A glutamate on one of the target's helices sits beside an exposed strand edge, placing a negative charge in a site otherwise rich in small and nonpolar residues. The target is a metal ABC transporter ATPase from Caballeronia, possibly just one domain of it.

Target sequence: MGLGMQIACLGFASPGEVERDAGAELVLLSRTAGDILDCHLTVESYDDESGRRLHRARLDMVTCDLELLPGPGMTDAESRVAIHRAFEHAEHVLRERGSGR

Starting minibinder, 77 residues: DLILYALRRFRRLRRRRRVSHYSYIFLDDDGNLLVIRLSAVEEDGRRRIRIRIFRFHFDDDGDVTYDEEGEIEVDDD

Structure prediction before any mutation:
């Protein structure tokens, strides 16, 4: 059993597209995430004050040493883009940890 | 047991936050994804949790196909 991820969806009628998009990102992340034990993705779908549908994604990682690496919230009109940006940030964090220490 | 762990987590998240769906995803040895999806459902005033299990297969182009491997429902208590 390889790297796992927990996904919490808020405000979605169906989680299928989030599961597909986040799953693909997890495959890519697994190639560089040697010391990561688990990931927690939260994706929220909501309407802003003008009625525009927005999505916010946040990815937190837990290392094998049980250190929490929290991620920032990423917002976009498309959930796929918000999710990608959350994973992109996570990959940047992992590269910074490996390059310096 | 993965299903029991996911069920405990989903119940906690629903009580504290208005989480509509929860998924627990794992990479298998073949590079496919095991997906455990939990949903809150309401039937005849009763609250239940539907657990669906899928295996997602990614092809060389990044397209996904999937098989549903199981479904169960349990009381939401």
């Amino acid at each position: 059993m390889g790297l796992g991820m927990q996904i919490a969806c808020l405000g979605f009628a169906s989680p299928g597209e989030v599961e597909r998009d986040a799953g693909a990102e997890l495959v890519l992340l697994s190639r560089t995430a040697g010391d990561i034990l688990d990931c927690h993705l939260t994706v929220e779908s909501y309407d802003d004050e003008s009625g525009r549908r927005l999505h916010r994604a946040r990815l937190d990682m837990v290392t094998c040493d049980l250190e929490l690496l929290p991620g920032p919230g990423m917002t976009d009109a498309e959930s796929r883009v918000a999710i990608h940006r959350a994973f992109e940030h996570a990959e940047h964090v992992l590269r910074e940890r490996g390059s310096g220490r | 047991d993965l299903i029991l762990y996911a069920l405990r987590r989903f119940r906690r998240l629903r009580r504290r936050r208005r989480v509509s769906h929860y998924s627990y995803i794992f990479l298998d040895d073949d590079g496919n994804l095991l997906v455990i999806r939990l949903s809150a459902v309401e039937e005849d005033g009763r609250r239940r949790i539907r657990i669906r299990i899928f295996r997602f297969h990614f092809d060389d182009d990044g397209d996904v196909t999937y098989d549903e491997e199981g479904e169960i429902e349990v009381d939401d208590d």

The binder's first strand pairs with the target's backbone from Gly2 to Cys9, while its other strands cover the helix bearing that glutamate, Glu19. All structures here are modelled, and every effect is judged by computational scoring of the interface, not by experiment. Each variant is made from the running best and compared with it.

Q: What happens on changing arginine 9 to lysine, leucine 33 to tyrosine and phenylalanine 58 to tyrosine?

A: The variant ranks worse, so the starting design stays. Lys9 keeps the hydrogen bond to target Gln6, and Tyr33 still meets target Gly23. However, Phe58 lay against target Gly23 and Ala24, whereas Tyr58 only grazes the helix. Added hydroxyls may suit this nonpolar patch poorly, though no substitution is isolated.

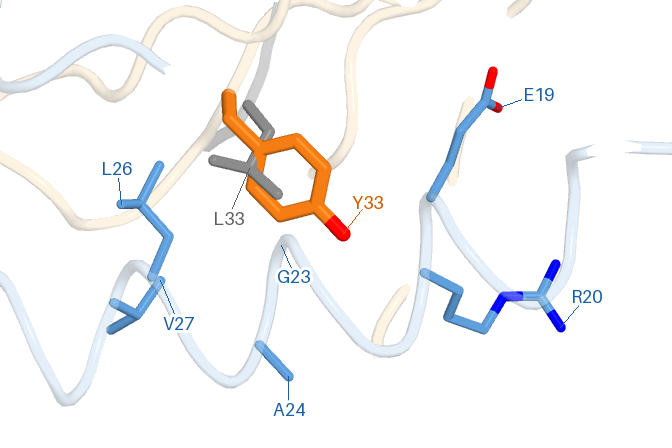
Leucine 33 to tyrosine near target Gly23, Ala24 and Val27, with the old side chain gray, the new one orange and target residues blue. These views use one predicted model apiece and draw its polar contacts as dashes; the discussion ignores those that don't recur across predictions.

Q: How does valine 19 to phenylalanine fare?

A: It ranks about the same and is not kept. This binder loop residue trades contact with target Ala8 and Leu10 for contact with Cys9, apparently an even exchange.

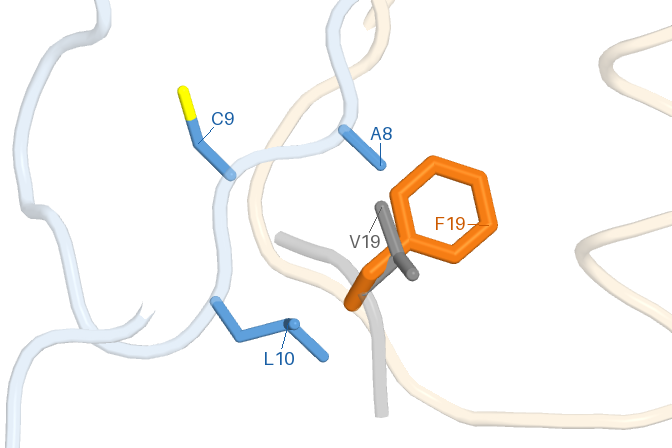
Valine 19 to phenylalanine, with target Ala8, Cys9 and Leu10.

Q: What does isoleucine 25 to methionine do?

A: Predicted binding is stronger, and this becomes the running best. Both residues pair with the backbone of target Met5 from the binder's first strand. Isoleucine's side chain rests only on target Ile7, while methionine also reaches Met5, Glu19 and Leu26. Its longer, flexible chain probably fills the space between the target's strand and helix, outweighing binder Val35's lost contact with Glu19.

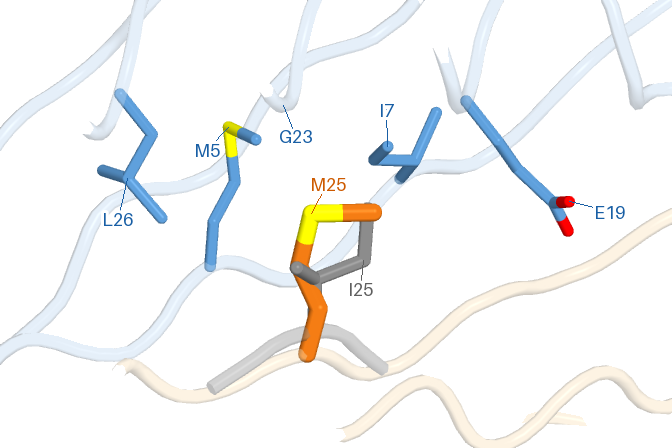
Isoleucine 25 to methionine, with target Met5, Ile7, Glu19 and Leu26.

Q: What about histidine 21 to phenylalanine?

A: Computed binding is essentially unchanged, and histidine stays. The new ring, on the first strand, spreads along target Phe12 through Pro15 but cannot make histidine's hydrogen bond to the Phe12 backbone. Broader packing may offset the polar loss.

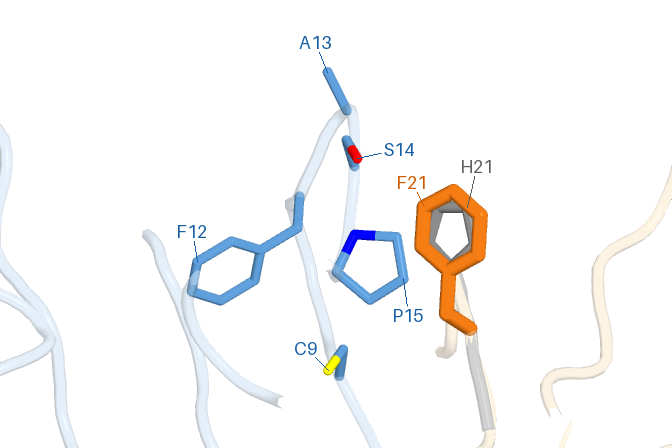
Histidine 21 to phenylalanine, with target Cys9 and Phe12 through Pro15.

Q: And tyrosine 22 to lysine?

A: This is a poorer predicted binder and is dropped. Lysine keeps this first-strand position's hydrogen bond to target Gln6 and adds contact with Ile7 and Ala8. Elsewhere, binder Tyr5 and Ser20 lose hydrogen bonds, and Tyr24 leaves target Met5. One possibility is that a positive charge is unwelcome near binder Arg9, which also engages Gln6.

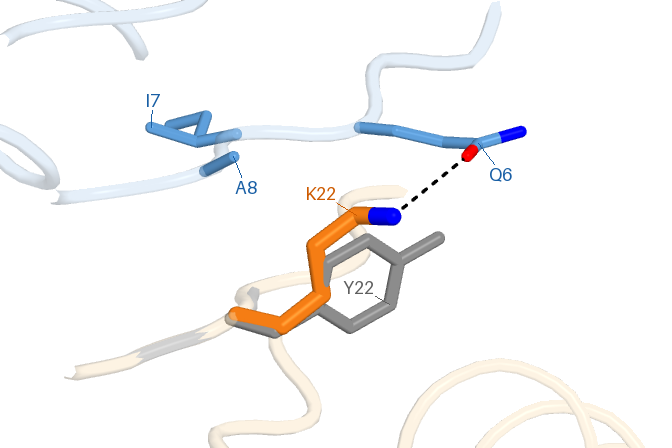
Tyrosine 22 to lysine, with target Gln6, Ile7 and Ala8.

Q: What comes of arginine 18 to valine, serine 20 to arginine, serine 23 to threonine and valine 64 to alanine?

A: The combination underperforms in silico and is set aside. Binder Val18 gains contact with target Leu10, and Thr23 preserves serine's interactions. But Arg20 gives up Ser20's hydrogen bonds to target Cys9 and Phe12, including the backbone pairing, and the shorter Ala64 no longer reaches the target's Arg20. Fraying at the end of the paired strand is a plausible cause.

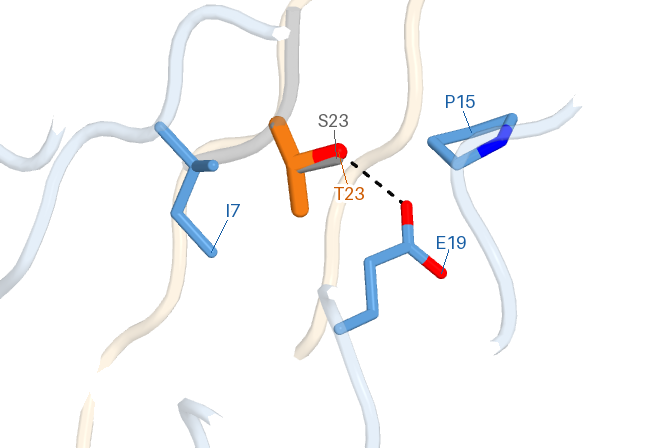
Serine 23 to threonine, with target Ile7, Pro15 and Glu19.

Q: How do phenylalanine 26 to glutamine, alanine 40 to serine and valine 64 to proline fare?

A: The ranking holds about level, and none is kept. Binder Phe26 rested against target Met1 and Gly4, while glutamine only brushes that end of the chain. Pro64 retains contact with target Arg20, and position 40 stays off the interface. The ring at 26 seems dispensable.

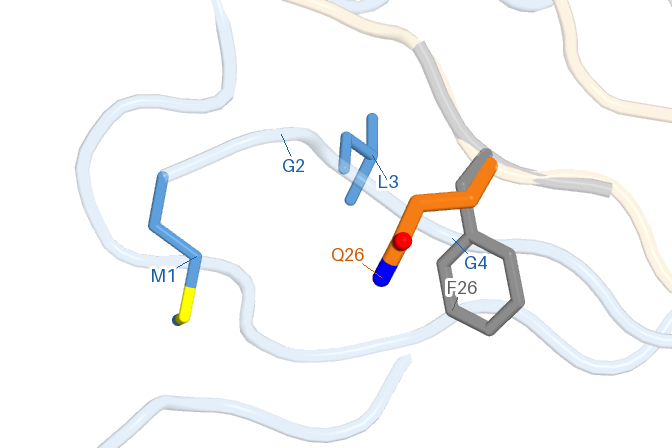
Phenylalanine 26 to glutamine, with target Met1 through Gly4.

Q: What follows from arginine 9 to serine, arginine 18 to threonine and serine 23 to asparagine?

A: Computed binding goes down, leaving the running best unchanged. The short Ser9 in the binder's helix loses arginine's hydrogen bond to target Gln6, and Thr18 remains peripheral. Asn23 still bonds to target Glu19, but nearby His21 loses its bond to target Phe12. Either loss could contribute.

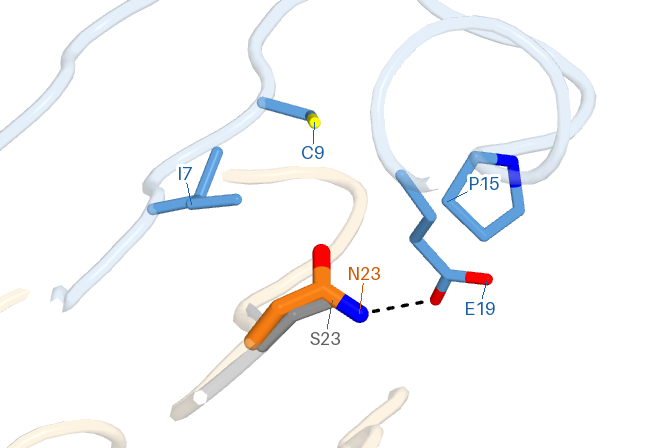
Serine 23 to asparagine, with target Ile7, Cys9, Pro15 and Glu19.

Q: What about leucine 7 to isoleucine, arginine 18 to glycine and phenylalanine 26 to glutamate?

A: The variant ranks better, and all three substitutions carry forward. Ile7 makes no lasting target contact, while Gly18 and Glu26 only skim the surface. Elsewhere, binder Tyr24, Met25 and Leu33 gain contact with target Gly4, Gly23 and Val27 respectively, although hydrogen bonds to target Gly2 and Gln6 are lost. The sheet may settle differently, but the contacts offer no clear explanation.

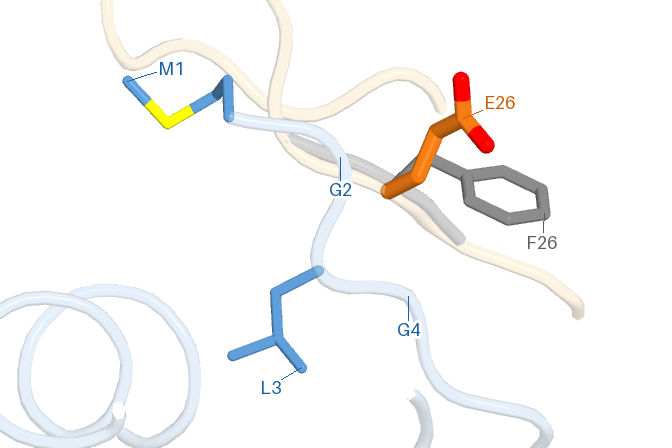
Phenylalanine 26 to glutamate, with target Met1 through Gly4.

Q: What happens with alanine 6 to leucine, serine 20 to aspartate, histidine 21 to phenylalanine and tyrosine 22 to leucine?

A: This set outperforms the running best in silico and replaces it. Asp20 keeps the backbone pairing with target Cys9, while its side chain bonds to the backbone of Gly11 instead of Cys9 and Phe12. Phe21 gives up histidine's bond to target Phe12 but adds packing against Cys9 and Ser14. Leu22 loses tyrosine's bond to target Gln6, and Leu6 lies off the interface. In the binder's helix, Tyr5 and Arg17 gain hydrogen bonds to target Gln6 and Thr42. Phe21 alone made little difference earlier, so the gain probably involves its companions.

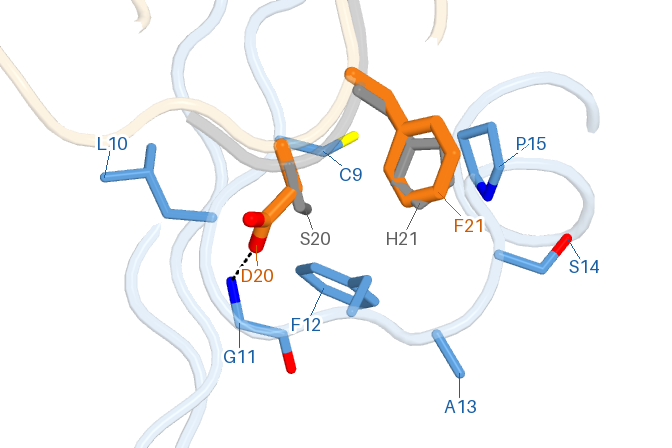
Histidine 21 to phenylalanine and serine 20 to aspartate, with target Cys9 through Pro15.

Q: What does tyrosine 66 to methionine do?

A: Predicted binding stays much the same, and tyrosine remains. Neither residue on the binder's fourth strand has a stable contact with the target.

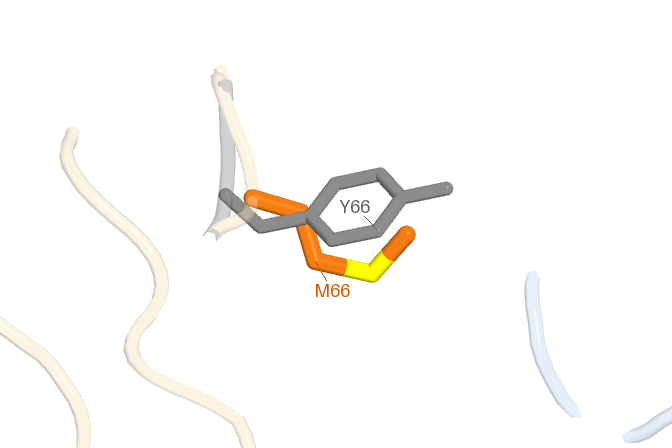
Tyrosine 66 to methionine, with no target residue near enough to draw.

Q: How about phenylalanine 21 to tyrosine, leucine 22 to phenylalanine, phenylalanine 58 to valine and glycine 62 to phenylalanine?

A: The variant roughly ties and is not adopted. Tyr21 adds a hydrogen bond to the backbone of target Ala13, Phe22 leans on target Gln6 and Ile7, and Phe62 reaches target Ala24 and Leu28. Meanwhile the smaller Val58 loses target Gly23, and binder Leu33 loses target Val27. Gains and losses may cancel.

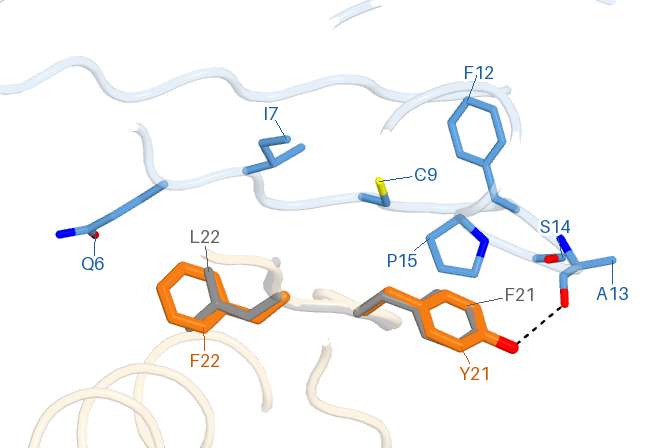
Phenylalanine 21 to tyrosine and leucine 22 to phenylalanine, with target Gln6, Ile7, Ala13 and Pro15.

Q: And serine 23 to threonine, arginine 52 to glutamine and phenylalanine 58 to valine?

A: Computed binding hardly moves, so the running best stands. Thr23 adds packing against target Ile7, Val58 again loses target Gly23, and position 52 is off the interface. Binder Tyr24 and Leu33 also shed contacts, with little net effect.

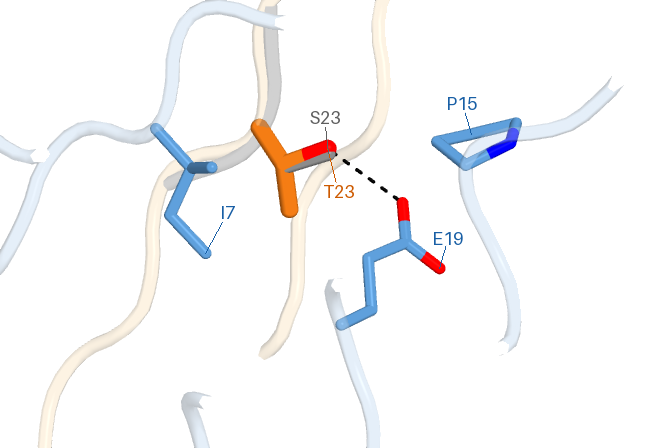
Serine 23 to threonine, beside target Ile7, Pro15 and Glu19.

Q: What does serine 23 to threonine do alone?

A: It ranks about level, and serine stays. Both hydroxyls bond to target Glu19. Threonine, with its extra methyl, gains contact with target Ile7, while binder Tyr24 loses target Gly4 and Met5. This suggests that threonine was not behind the earlier decline of the variant that also carried arginine at 20.

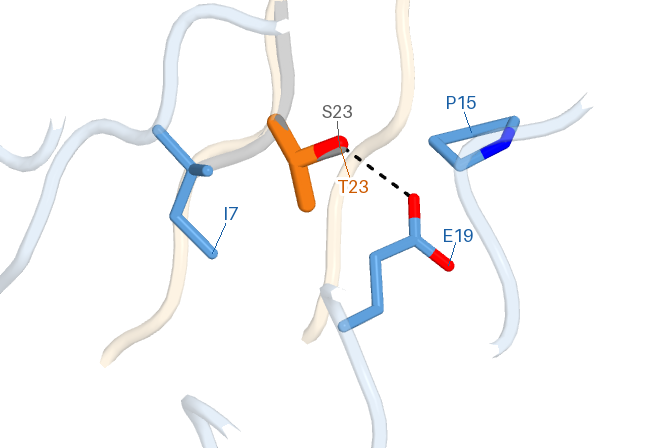
Serine 23 to threonine, shown with target Ile7, Pro15 and Glu19.

Q: What comes of glutamate 43 to arginine?

A: It performs similarly in silico and is not kept. The charge reversal is on the binder's second strand, at a position where neither side chain engages the target.

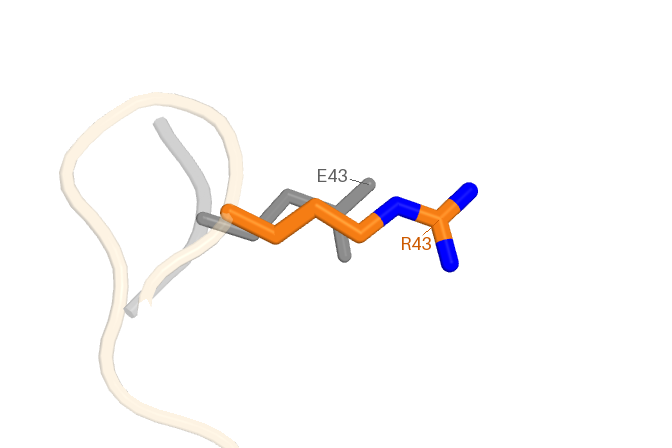
Glutamate 43 to arginine, with no target residue within drawing range.

Q: How does leucine 34 to alanine fare?

A: This is a comparable predicted binder, and leucine stays. Unlike its neighbour Leu33, this second-strand residue makes no regular target contact in either form. Binder Ser23 and Glu26 gain contact with target Ile7 and Gly4, without evident benefit.

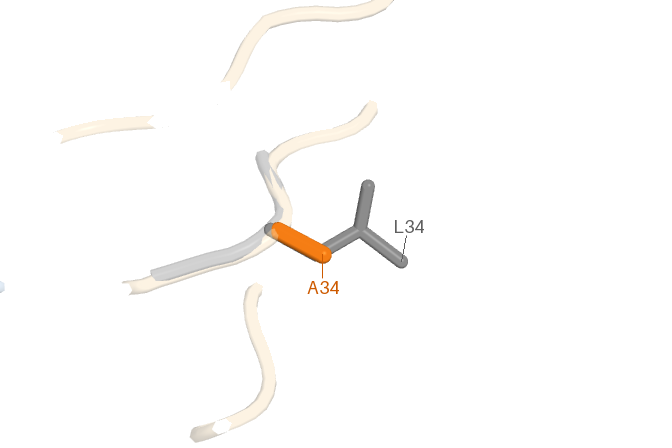
Leucine 34 to alanine, with no target residue close enough to show.

Q: What about tyrosine 5 to arginine?

A: The ranking is about unchanged, and tyrosine is retained. Position 5 loses its hydrogen bond to target Gln6, and binder Arg17 loses its bond to target Thr42. These bonds from the binder's helix therefore appear to contribute little.

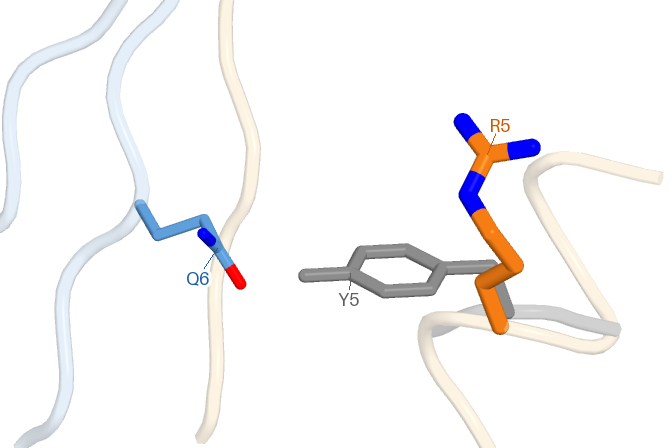
Tyrosine 5 to arginine, with target Gln6.

The overall best design carries Leu6, Ile7, Gly18, Asp20, Phe21, Leu22, Met25 and Glu26 as its substitutions. It ranks far better than the start, and its interface is predicted with confidence.

Final sequence: DLILYLIRRFRRLRRRRGVDFLSYMELDDDGNLLVIRLSAVEEDGRRRIRIRIFRFHFDDDGDVTYDEEGEIEVDDD

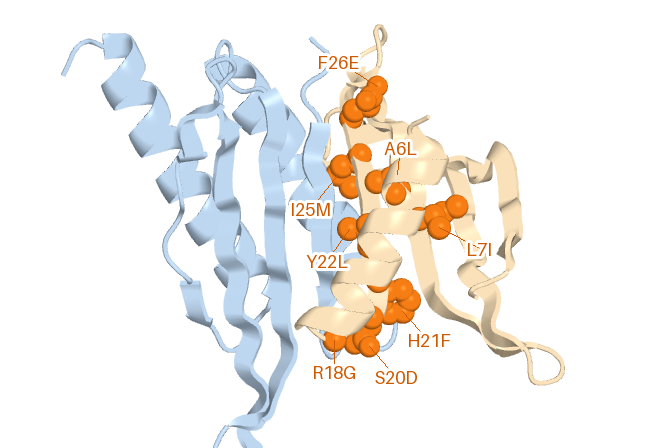
The whole final complex, with the target pale blue, the binder pale orange and side chains that differ from the start as orange spheres.

The predictions favor a binder strand whose positions 20, 21, 23 and 25 pair with the backbone of target Cys9, Ile7 and Met5. The clearest preference is for long, flexible, nonpolar methionine at 25, the only substitution to improve the ranking alone. Serine or aspartate suits 20, a ring suits 21, and a small hydroxyl side chain at 23 meets target Glu19, which also forms a salt bridge with binder Arg37. Binder Leu33, Phe56, Phe58 and Val64 provide nonpolar cover for the target helix, while position 26 needs no ring.

The predictions disfavor lysine at binder position 22. Less certainly, because they appear only in combinations, they also argue against arginine at 20, tyrosines at 33 and 58, asparagine at 23, and shortening the side chains at 9 or 64.